# Nanobody substitutions against an archaeal pterin diphosphokinase

This site on an archaeal 2-amino-4-hydroxy-6-hydroxymethyldihydropteridine diphosphokinase posed a mixed chemical problem. Its helices and loops set hydrophobic side chains beside charged ones and exposed backbone, so a binder had to cover greasy surface while compensating polar groups for the water they lost.

Target sequence: MSVVYLGLGSNIGDKEGFITQALCLLSEKCEVKKQSHFYRTEPVGTLQQDWFLNCAIEAETSLDPKDLLTFIQSVERTLGRVKTEKNGPRIIDIDILLYGNEIVQTKNLIIPHPLLQDRLFVLQPMMDLNPALIHPVLKKSIQVLYKKVPKDKKVLLYK

Starting nanobody (VHH): QWQLVESGGGLVQAGGSLRLSCTASGFSVSDYATGWYRQTAGNEREWVAIIVPQGQTVYADSVKGRFTISRDNAKNTVYLQMNSLKPEDTAVYYCAASVLEDGEWIDYWGQGTPVTVSS

This is the structural model for those sequences.
């Protein structure tokens, strides 16, 4: 069993409902140990889009990083992702943030998530889960990364 | 063979209504997210409405409040009720689903059904 951290987001429809359904599906192969609060978060970039609902989880799984990615992608497709439609709705997004202390750098999978330290909407939920957790590449705690991350995009407690 | 077949397109006056049908064979519409997409001449295809296995629905902003997606599991059919139609709704409408087949996700698309909304 490996300890993993996953980020979840939705920006359309019943956002809390879709994240809850994703967590239920994830529980088939992952044992959820902790769940962060939900946050309403301002979209990144200049594109006009609705706000996200985001959270993160700490879980345990026997899946290796490649099989975990495949499983996550199956959850996303079950909840409406059409592989060949680049402009489809993003009903649910699930990211692998960390996989224990492993460092994976393949064409299809990068762990730790390459933008983890740059995104307040990721670091705020991670503060709920484990502020002392050390990033295996940056050698800094989540708390240190959180203090450094730009705060120009809003991340508001939802529940 | 797994397939999706659309029907119900046609010519309608602005302000009118149409109901599109998408009948699946080879898989159950209750097991996979199924949705409607549309394409106008010279433009990229855009999503319109999607229904997920649990029954929840999402709509593009341009159709919200006017269009309703629904599902009849007994007929293995997904519907798009289009009300208060506007000339800008003129397009070829497609249904699609991503289906898990023998360990692989495969996208299935219908043939398309044309809808013309005249002013």
């Amino acid at each position: 069993m490996s300890v993993v951290y996953l980020g979840l987001g939705s920006n359309i429809g019943d956002k809390e409902g879709f994240i809850t359904q994703a967590l239920c599906l994830l529980s088939e192969k992952c044992e959820v140990k902790k769940q962060s609060h939900f946050y309403r978060t301002e979209p990144v970039g200049t594109l006009q889009q609705d706000w996200f609902l985001n959270c993160a989880i700490e879980a345990e799984t026997s899946l290796d990083p490649k099989d975990l990615l495949t499983f996550i992608q199956s959850v996303e497709r079950t909840l409406g992702r059409v592989k060949t439609e680049k402009n489809g709705p993003r009903i649910i997004d699930i990211d692998i943030l960390l996989y224990g202390n492993e460092i994976v750098q393949t064409k299809n999978l990068i762990i730790p998530h390459p933008l983890l330290q740059d995104r307040l909407f990721v670091l705020q939920p991670m503060m709920d889960l484990n502020p002392a957790l050390i990033h295996p590449v940056l050698k800094k705690s989540i708390q240190v990364l959180y203090k450094k991350v730009p705060k120009d995009k809003k991340v508001l407690l939802y529940k | 063979q797994w397939q999706l077949v659309e029907s119900g397109g046609g010519l309608v006056q602005a302000g009118g209504s149409l109901r599109l049908s998408c009948t699946a064979s080879g898989f159950s519409v209750s097991d996979y997210a199924t949705g409607w997409y549309r394409q106008t001449a010279g433009n990229e295809r855009e999503w319109v409405a999607i229904i997920v296995p649990q029954g929840q629905t999402v709509y593009a902003d341009s159709v919200k409040g006017r269009f309703t997606i629904s599902r009849d599991n007994a007929k293995n059919t997904v519907y798009l009720q289009m009300n208060s139609l506007k000339p800008e709704d003129t397009a070829v409408y497609y249904c699609a689903a991503s289906v898990l087949e023998d360990g692989e996700w495969i996208d299935y698309w219908g043939q398309g059904t044309p809808v013309t909304v005249s002013s």

All structures and binding outcomes here were computed rather than measured. Residues are numbered sequentially along each chain, without an antibody numbering scheme.

## 1. Tyr59 to Phe

Binder Tyr59, in CDR2, only grazed target Ile12. If it became Phe, binding was predicted to stay flat, so the start remained the running best. Phe grazed the same residue, and binder Tyr37 picked up target Val82. The hydroxyl seemed dispensable.

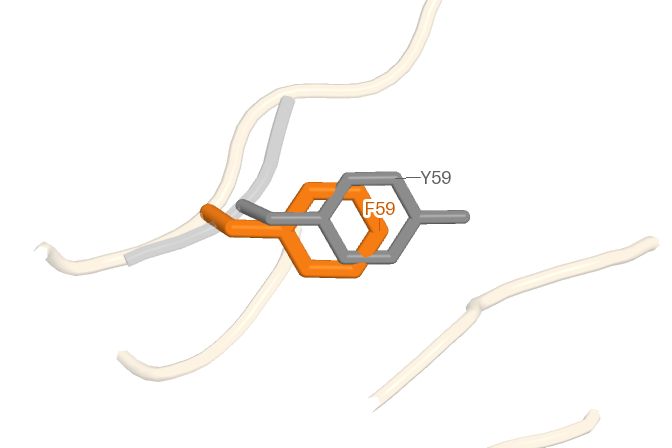
Tyr59 to Phe, with the old side chain gray and the new one orange; target residues, blue in close-ups, are too distant to appear. Each close-up shows one of several predicted models, with close polar atoms joined by dashes; the discussion ignores those that don't recur across predictions.

## 2. Gln56 to Val

In CDR2, Gln56 lay against target Phe18 and hydrogen-bonded to target Gln21. For this substitution, the prediction was much weaker binding. No reliable pose emerged, but Val is shorter and its side chain cannot hydrogen-bond, which may explain the loss.

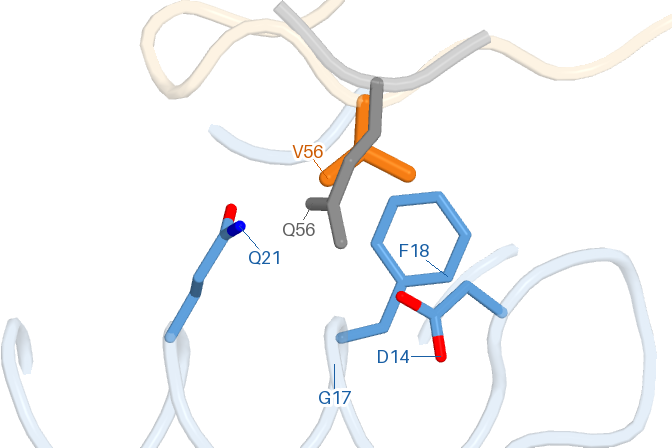
Gln56 to Val, with target Asp14, Gly17, Phe18 and Gln21.

## 3. Val58 to Thr

Consider Val58 to Thr, at a CDR2 position nestled against target Ile12, Phe18 and Ile91. Predicted binding fell sharply, and the binder could not be placed with confidence. Thr nearly matches Val in shape, so the likely cost was a hydroxyl in a hydrophobic patch.

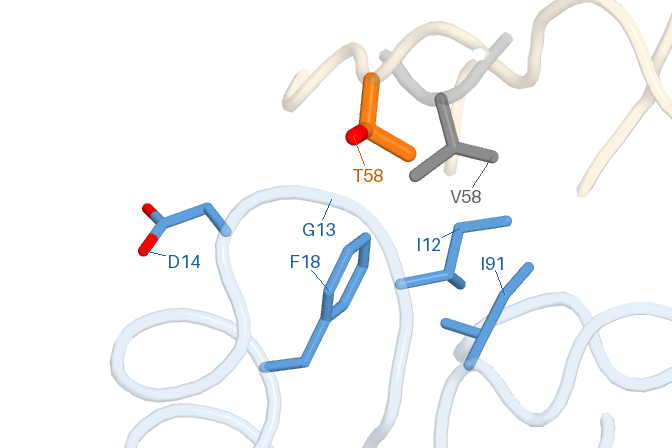
Val58 to Thr, near target Ile12, Phe18 and Ile91.

## 4. Tyr59 to His

This design returned to binder Tyr59 and its glancing contact with target Ile12. The His variant was expected to bind on par with the running best and was not kept. His also only brushed Ile12, suggesting a peripheral position tolerant of different rings.

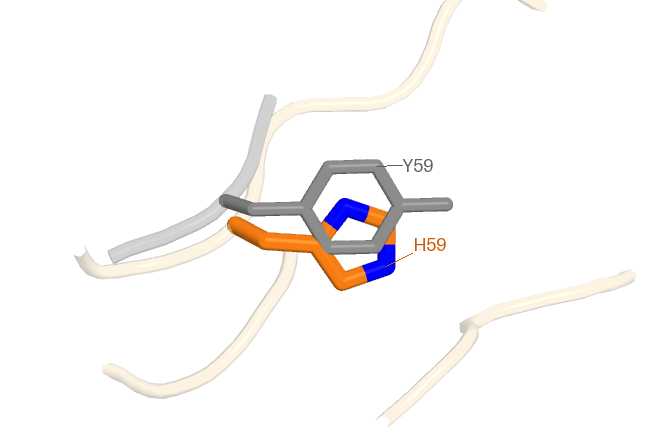
Tyr59 to His, with no target residue close enough to draw.

## 5. Trp105 to Asp

Trp105, in CDR3, rested on target Ser74 and Arg77. Putting Asp there made predicted binding weaker and left the pose uncertain. An acid near arginine sounds attractive, but it apparently could not replace the broad indole surface.

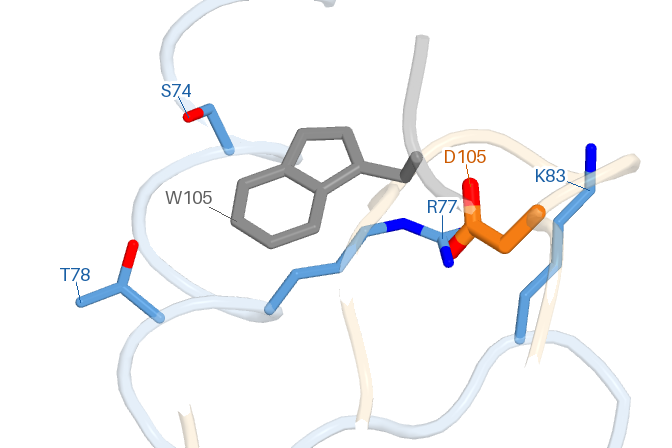
Trp105 to Asp, overlaid on the earlier pose, with target Ser74, Arg77, Thr78 and Lys83.

## 6. Trp105 to Tyr

Tyr next replaced the binder's Trp105 against target Ser74 and Arg77. After this substitution, the binder was predicted to bind far more loosely, with no dependable pose. Aromaticity alone seemed insufficient, although nothing in the contacts explained why Tyr fared worse than Asp.

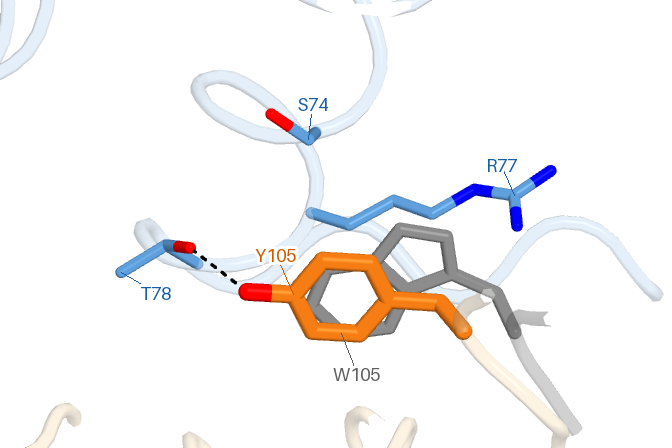
Trp105 to Tyr, with target Ser74, Arg77 and Thr78.

## 7. Ser98 to Asp

Ser98, in CDR3, hydrogen-bonded to target Arg77. With Asp in its place, computed binding went up, and this became the running best.

In a shifted pose, Asp98 lay against target Lys83 and hydrogen-bonded to its backbone. Binder Asp31 and Tyr32 reached target Arg77, and binder Ala33 met target Gly80. In exchange, binder Glu44 lost its salt bridge to target Lys86, while binder Val52 and Gln54 left target Phe18 and Gln21, respectively. An acid plausibly suited this basic stretch.

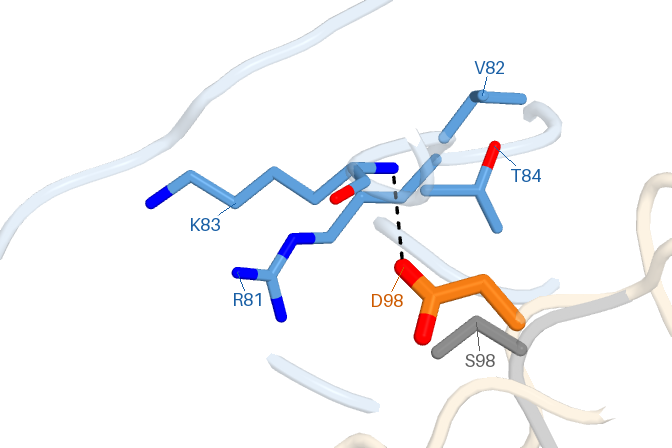
Ser98 to Asp, with the old binder overlaid on the new pose beside target Arg81, Val82, Lys83 and Thr84.

## 8. Pro53 to Gly

Pro53, in CDR2, sat against target Gly80. The predicted consequence of Gly was a large loss of binding, with no trustworthy pose. Removing the ring probably both erased a contact and loosened the loop.

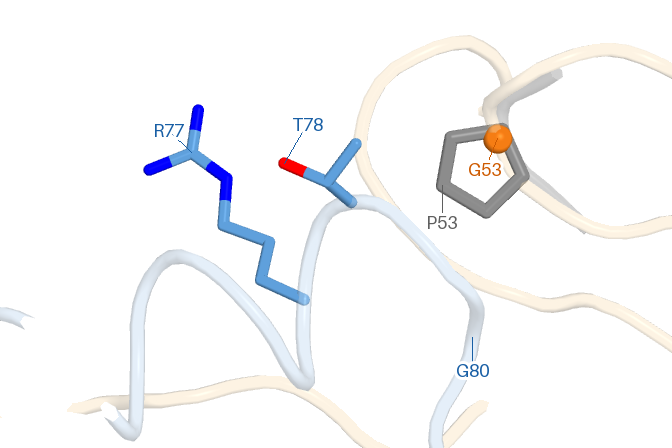
Pro53 to Gly, with target Arg77, Thr78 and Gly80.

## 9. Val52 to Asn

Take Val52 to Asn, at a CDR2 position then touching target Gly80. It improved modelled binding and was carried forward with Asp98.

Asn52 contacted target Leu79 and hydrogen-bonded to its backbone, something Val's side chain could not do. Binder Pro53 also met target Thr78, binder Gln56 hydrogen-bonded to target Gln21, and binder Val58 settled on target Phe18. The new backbone bond may have seated the whole loop better.

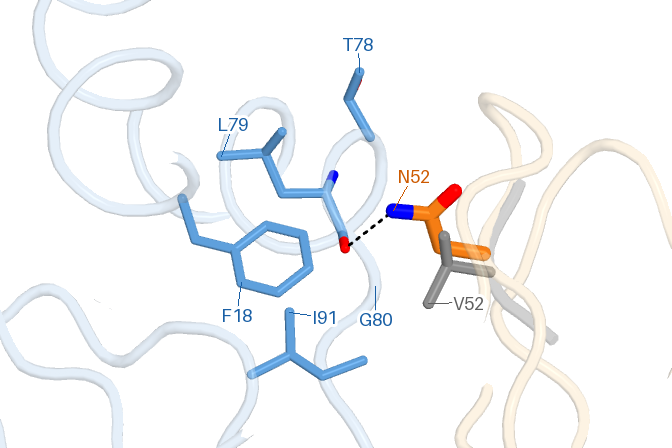
Val52 to Asn, near target Thr78, Leu79 and Gly80.

## 10. Asp98 to Trp

Binder Asp98 now touched target Val82 and Lys83 and bonded to the latter's backbone. The Trp variant was predicted to bind more weakly than the running best. Trp retained only Val82, and the pose moved: binder Trp47, Ile50 and Gln54 gained contacts while Tyr32, Ala33 and Tyr37 lost some. Bulk apparently did not repay the missing charge and hydrogen bond.

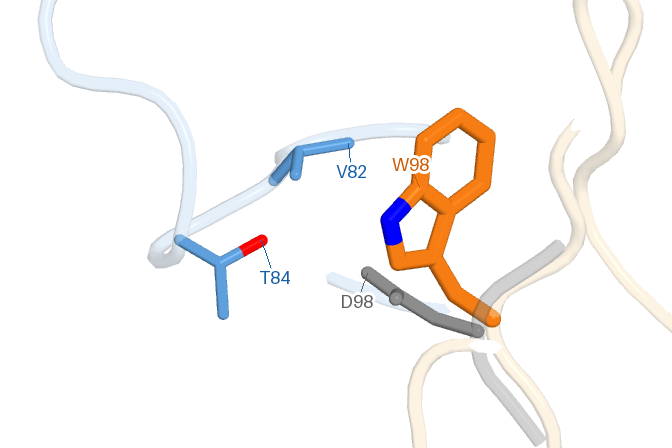
Asp98 to Trp, with the old binder overlaid on the new pose beside target Val82 and Thr84.

## 11. Asn52 to Ile and Glu104 to Gln

Binder Asn52 held the backbone of target Leu79, and CDR3's Glu104 formed a salt bridge with target Lys107. Adding both substitutions weakened predicted binding.

Ile52 touched target Phe18 and Leu79 without the hydrogen bond, Gln104 hydrogen-bonded to target Asn108, and binder Pro53 and Gln54 left target Thr78. The lost backbone bond was a plausible cause, but neither substitution was tested alone.

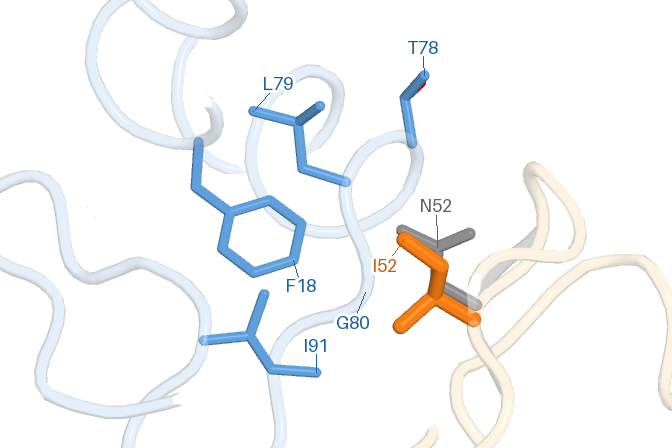
Asn52 to Ile, near target Phe18, Thr78 and Leu79.

## 12. Asp31 to Pro

Asp31, in CDR1, made a backbone hydrogen bond to target Arg77. After the change to Pro, modelled binding was looser. Pro31 found no stable partner, and binder Tyr32, Asp98 and Gly103 lost contacts with target Arg77, Lys83 and Gln73, respectively. Proline's constrained backbone may have disturbed how the loops sat.

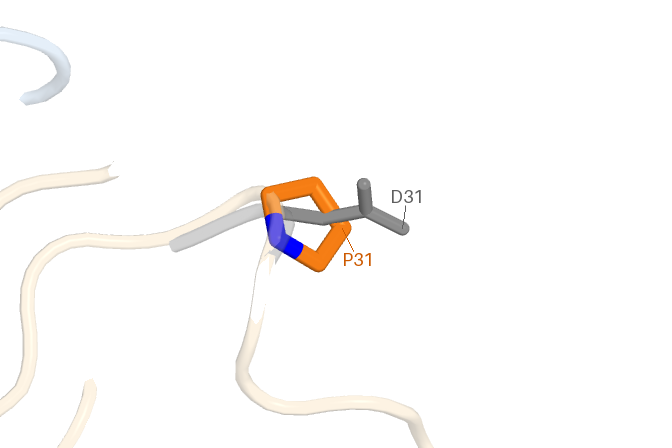
Asp31 to Pro, with the old binder overlaid on the new pose and no target residue near enough to draw.

## 13. Asn52 to Gln

If binder Asn52, the partner of target Leu79's backbone, was lengthened to Gln, predicted binding dropped steeply. No convincing pose remained. Since the amide was preserved, the extra methylene probably spoiled a close geometric fit.

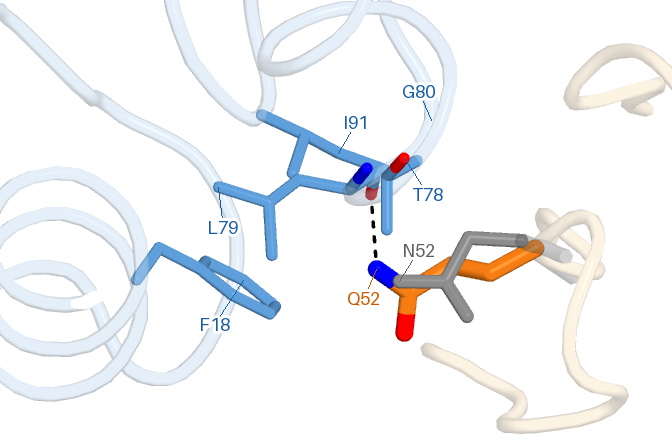
Asn52 to Gln, near target Thr78, Leu79 and Gly80.

## 14. Ser30 to Gly and Gln56 to Glu

Ser30, in CDR1, had no lasting target contact, whereas binder Gln56 engaged target Phe18 and Gln21. For this pair, the computed result was weaker binding. Gly30 stayed unengaged, and Glu56 merely skimmed both partners, losing the hydrogen bond. That pointed toward position 56, though extra flexibility from Gly could not be excluded.

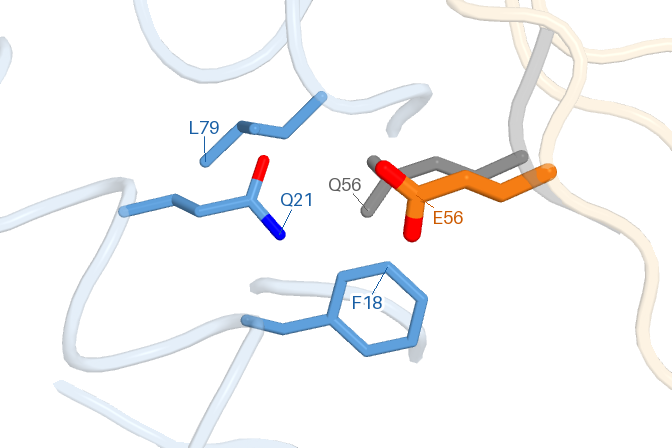
Gln56 to Glu, with target Phe18, Gln21 and Leu79.

## 15. Gln54 to Ile and Asp98 to Glu

Consider these together: CDR2's Gln54 leaned on target Thr78, and binder Asp98 on target Val82 and Lys83. The pair improved predicted binding, and both joined the running best.

Glu98 formed a salt bridge with target Arg81, Ile54 lightly brushed target Gln21, Thr78 and Leu79, and binder Tyr37 gained target Val82. The acid's longer reach was an appealing explanation, but its contribution was not isolated.

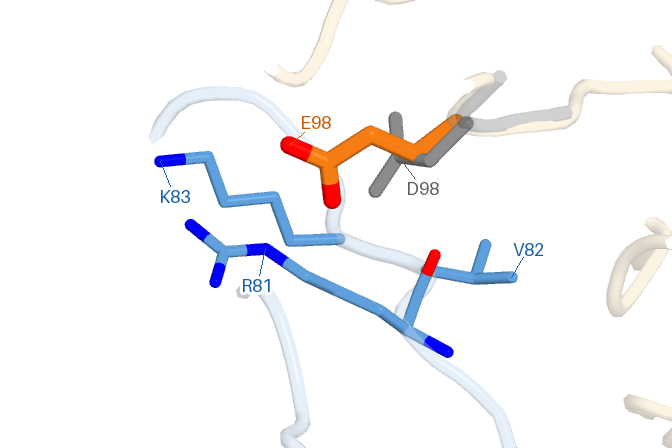
Asp98 to Glu, with target Arg81, Val82 and Lys83.

## 16. Glu98 to Lys

Binder Glu98 was paired with target Arg81. The Lys variant was expected to bind far more weakly than the running best, and its placement was unresolved. Repulsion from the target's basic residues was the likely reason.

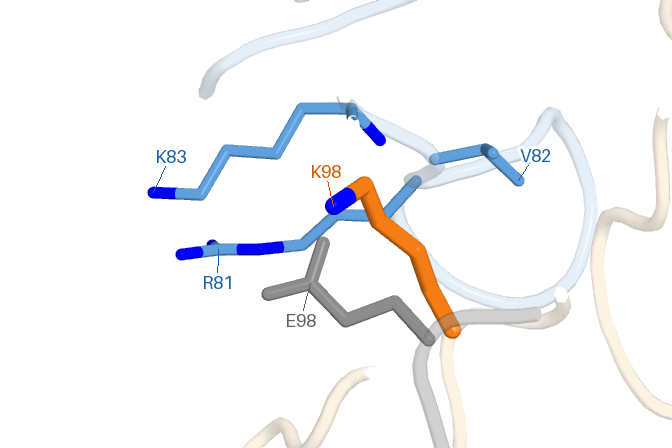
Glu98 to Lys, overlaid on the earlier pose, with target Arg81, Val82 and Lys83.

## 17. Glu104 to Ser

Binder Glu104 still formed its salt bridge with target Lys107. Introducing Ser made predicted binding tighter, and it was kept.

Ser104 had no consistent target contact, but the pose shifted. Framework Tyr37 hydrogen-bonded to target Lys83's backbone while leaving target Val82, and framework Trp47 gained target Val82 and Thr84. Binder Tyr32 and Ala33 lost their contacts. Releasing the salt bridge may have allowed a better overall fit, though Ser's own contacts offered no explanation.

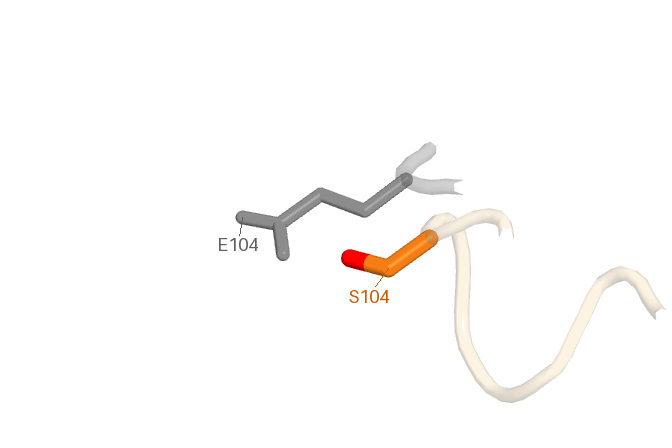
Glu104 to Ser, with the old binder overlaid on the new pose and no target residue near enough to draw.

## What this target wants from a binder

Design 17 was the overall best, with far better predicted binding than the start. It carried Val52 to Asn, Gln54 to Ile, Ser98 to Glu (by way of Asp) and Glu104 to Ser.

Final sequence: QWQLVESGGGLVQAGGSLRLSCTASGFSVSDYATGWYRQTAGNEREWVAIINPIGQTVYADSVKGRFTISRDNAKNTVYLQMNSLKPEDTAVYYCAAEVLEDGSWIDYWGQGTPVTVSS

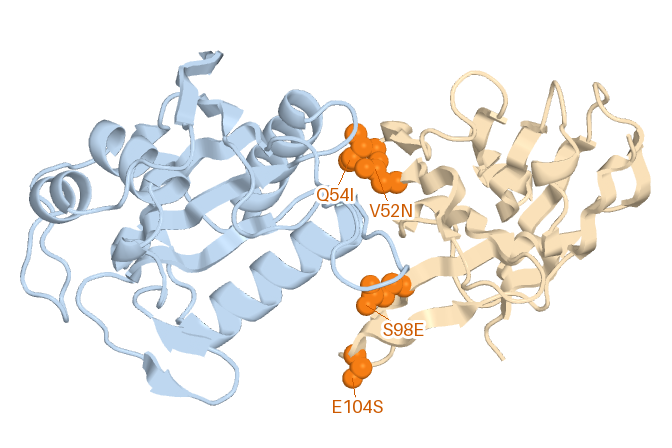
The final complex, with the target pale blue, the binder pale orange and side chains that differ from the start as orange spheres.

In CDR2, the predictions favored hydrophobic Val58 against target Ile12, Phe18 and Ile91, and rigid Pro53 against target Thr78. They also favored two neutral amides: short Asn52 for target Leu79's backbone, and longer Gln56, which finally lay on target Phe18 and Gln21 and bonded to target Gly17's backbone.

In CDR3, they favored the large Trp105 over target Ser74 and Arg77, and an acid at 98, where Glu ended up forming salt bridges with target Arg77, Arg81 and Lys83. Binder Asp107 also paired with target Lys83, while binder Tyr37, Trp47, Ile50 and Trp109 covered the target's loop residues, though none of these was varied.

Binder position 59 tolerated other rings, and 104 did better with small, neutral Ser than with a salt-bridging Glu. The predictions argued against a hydroxyl at 58, Val at 56, a longer amide at 52, smaller residues at 105, Trp or positive charge at 98, and backbone-altering choices such as Gly53 or Pro31.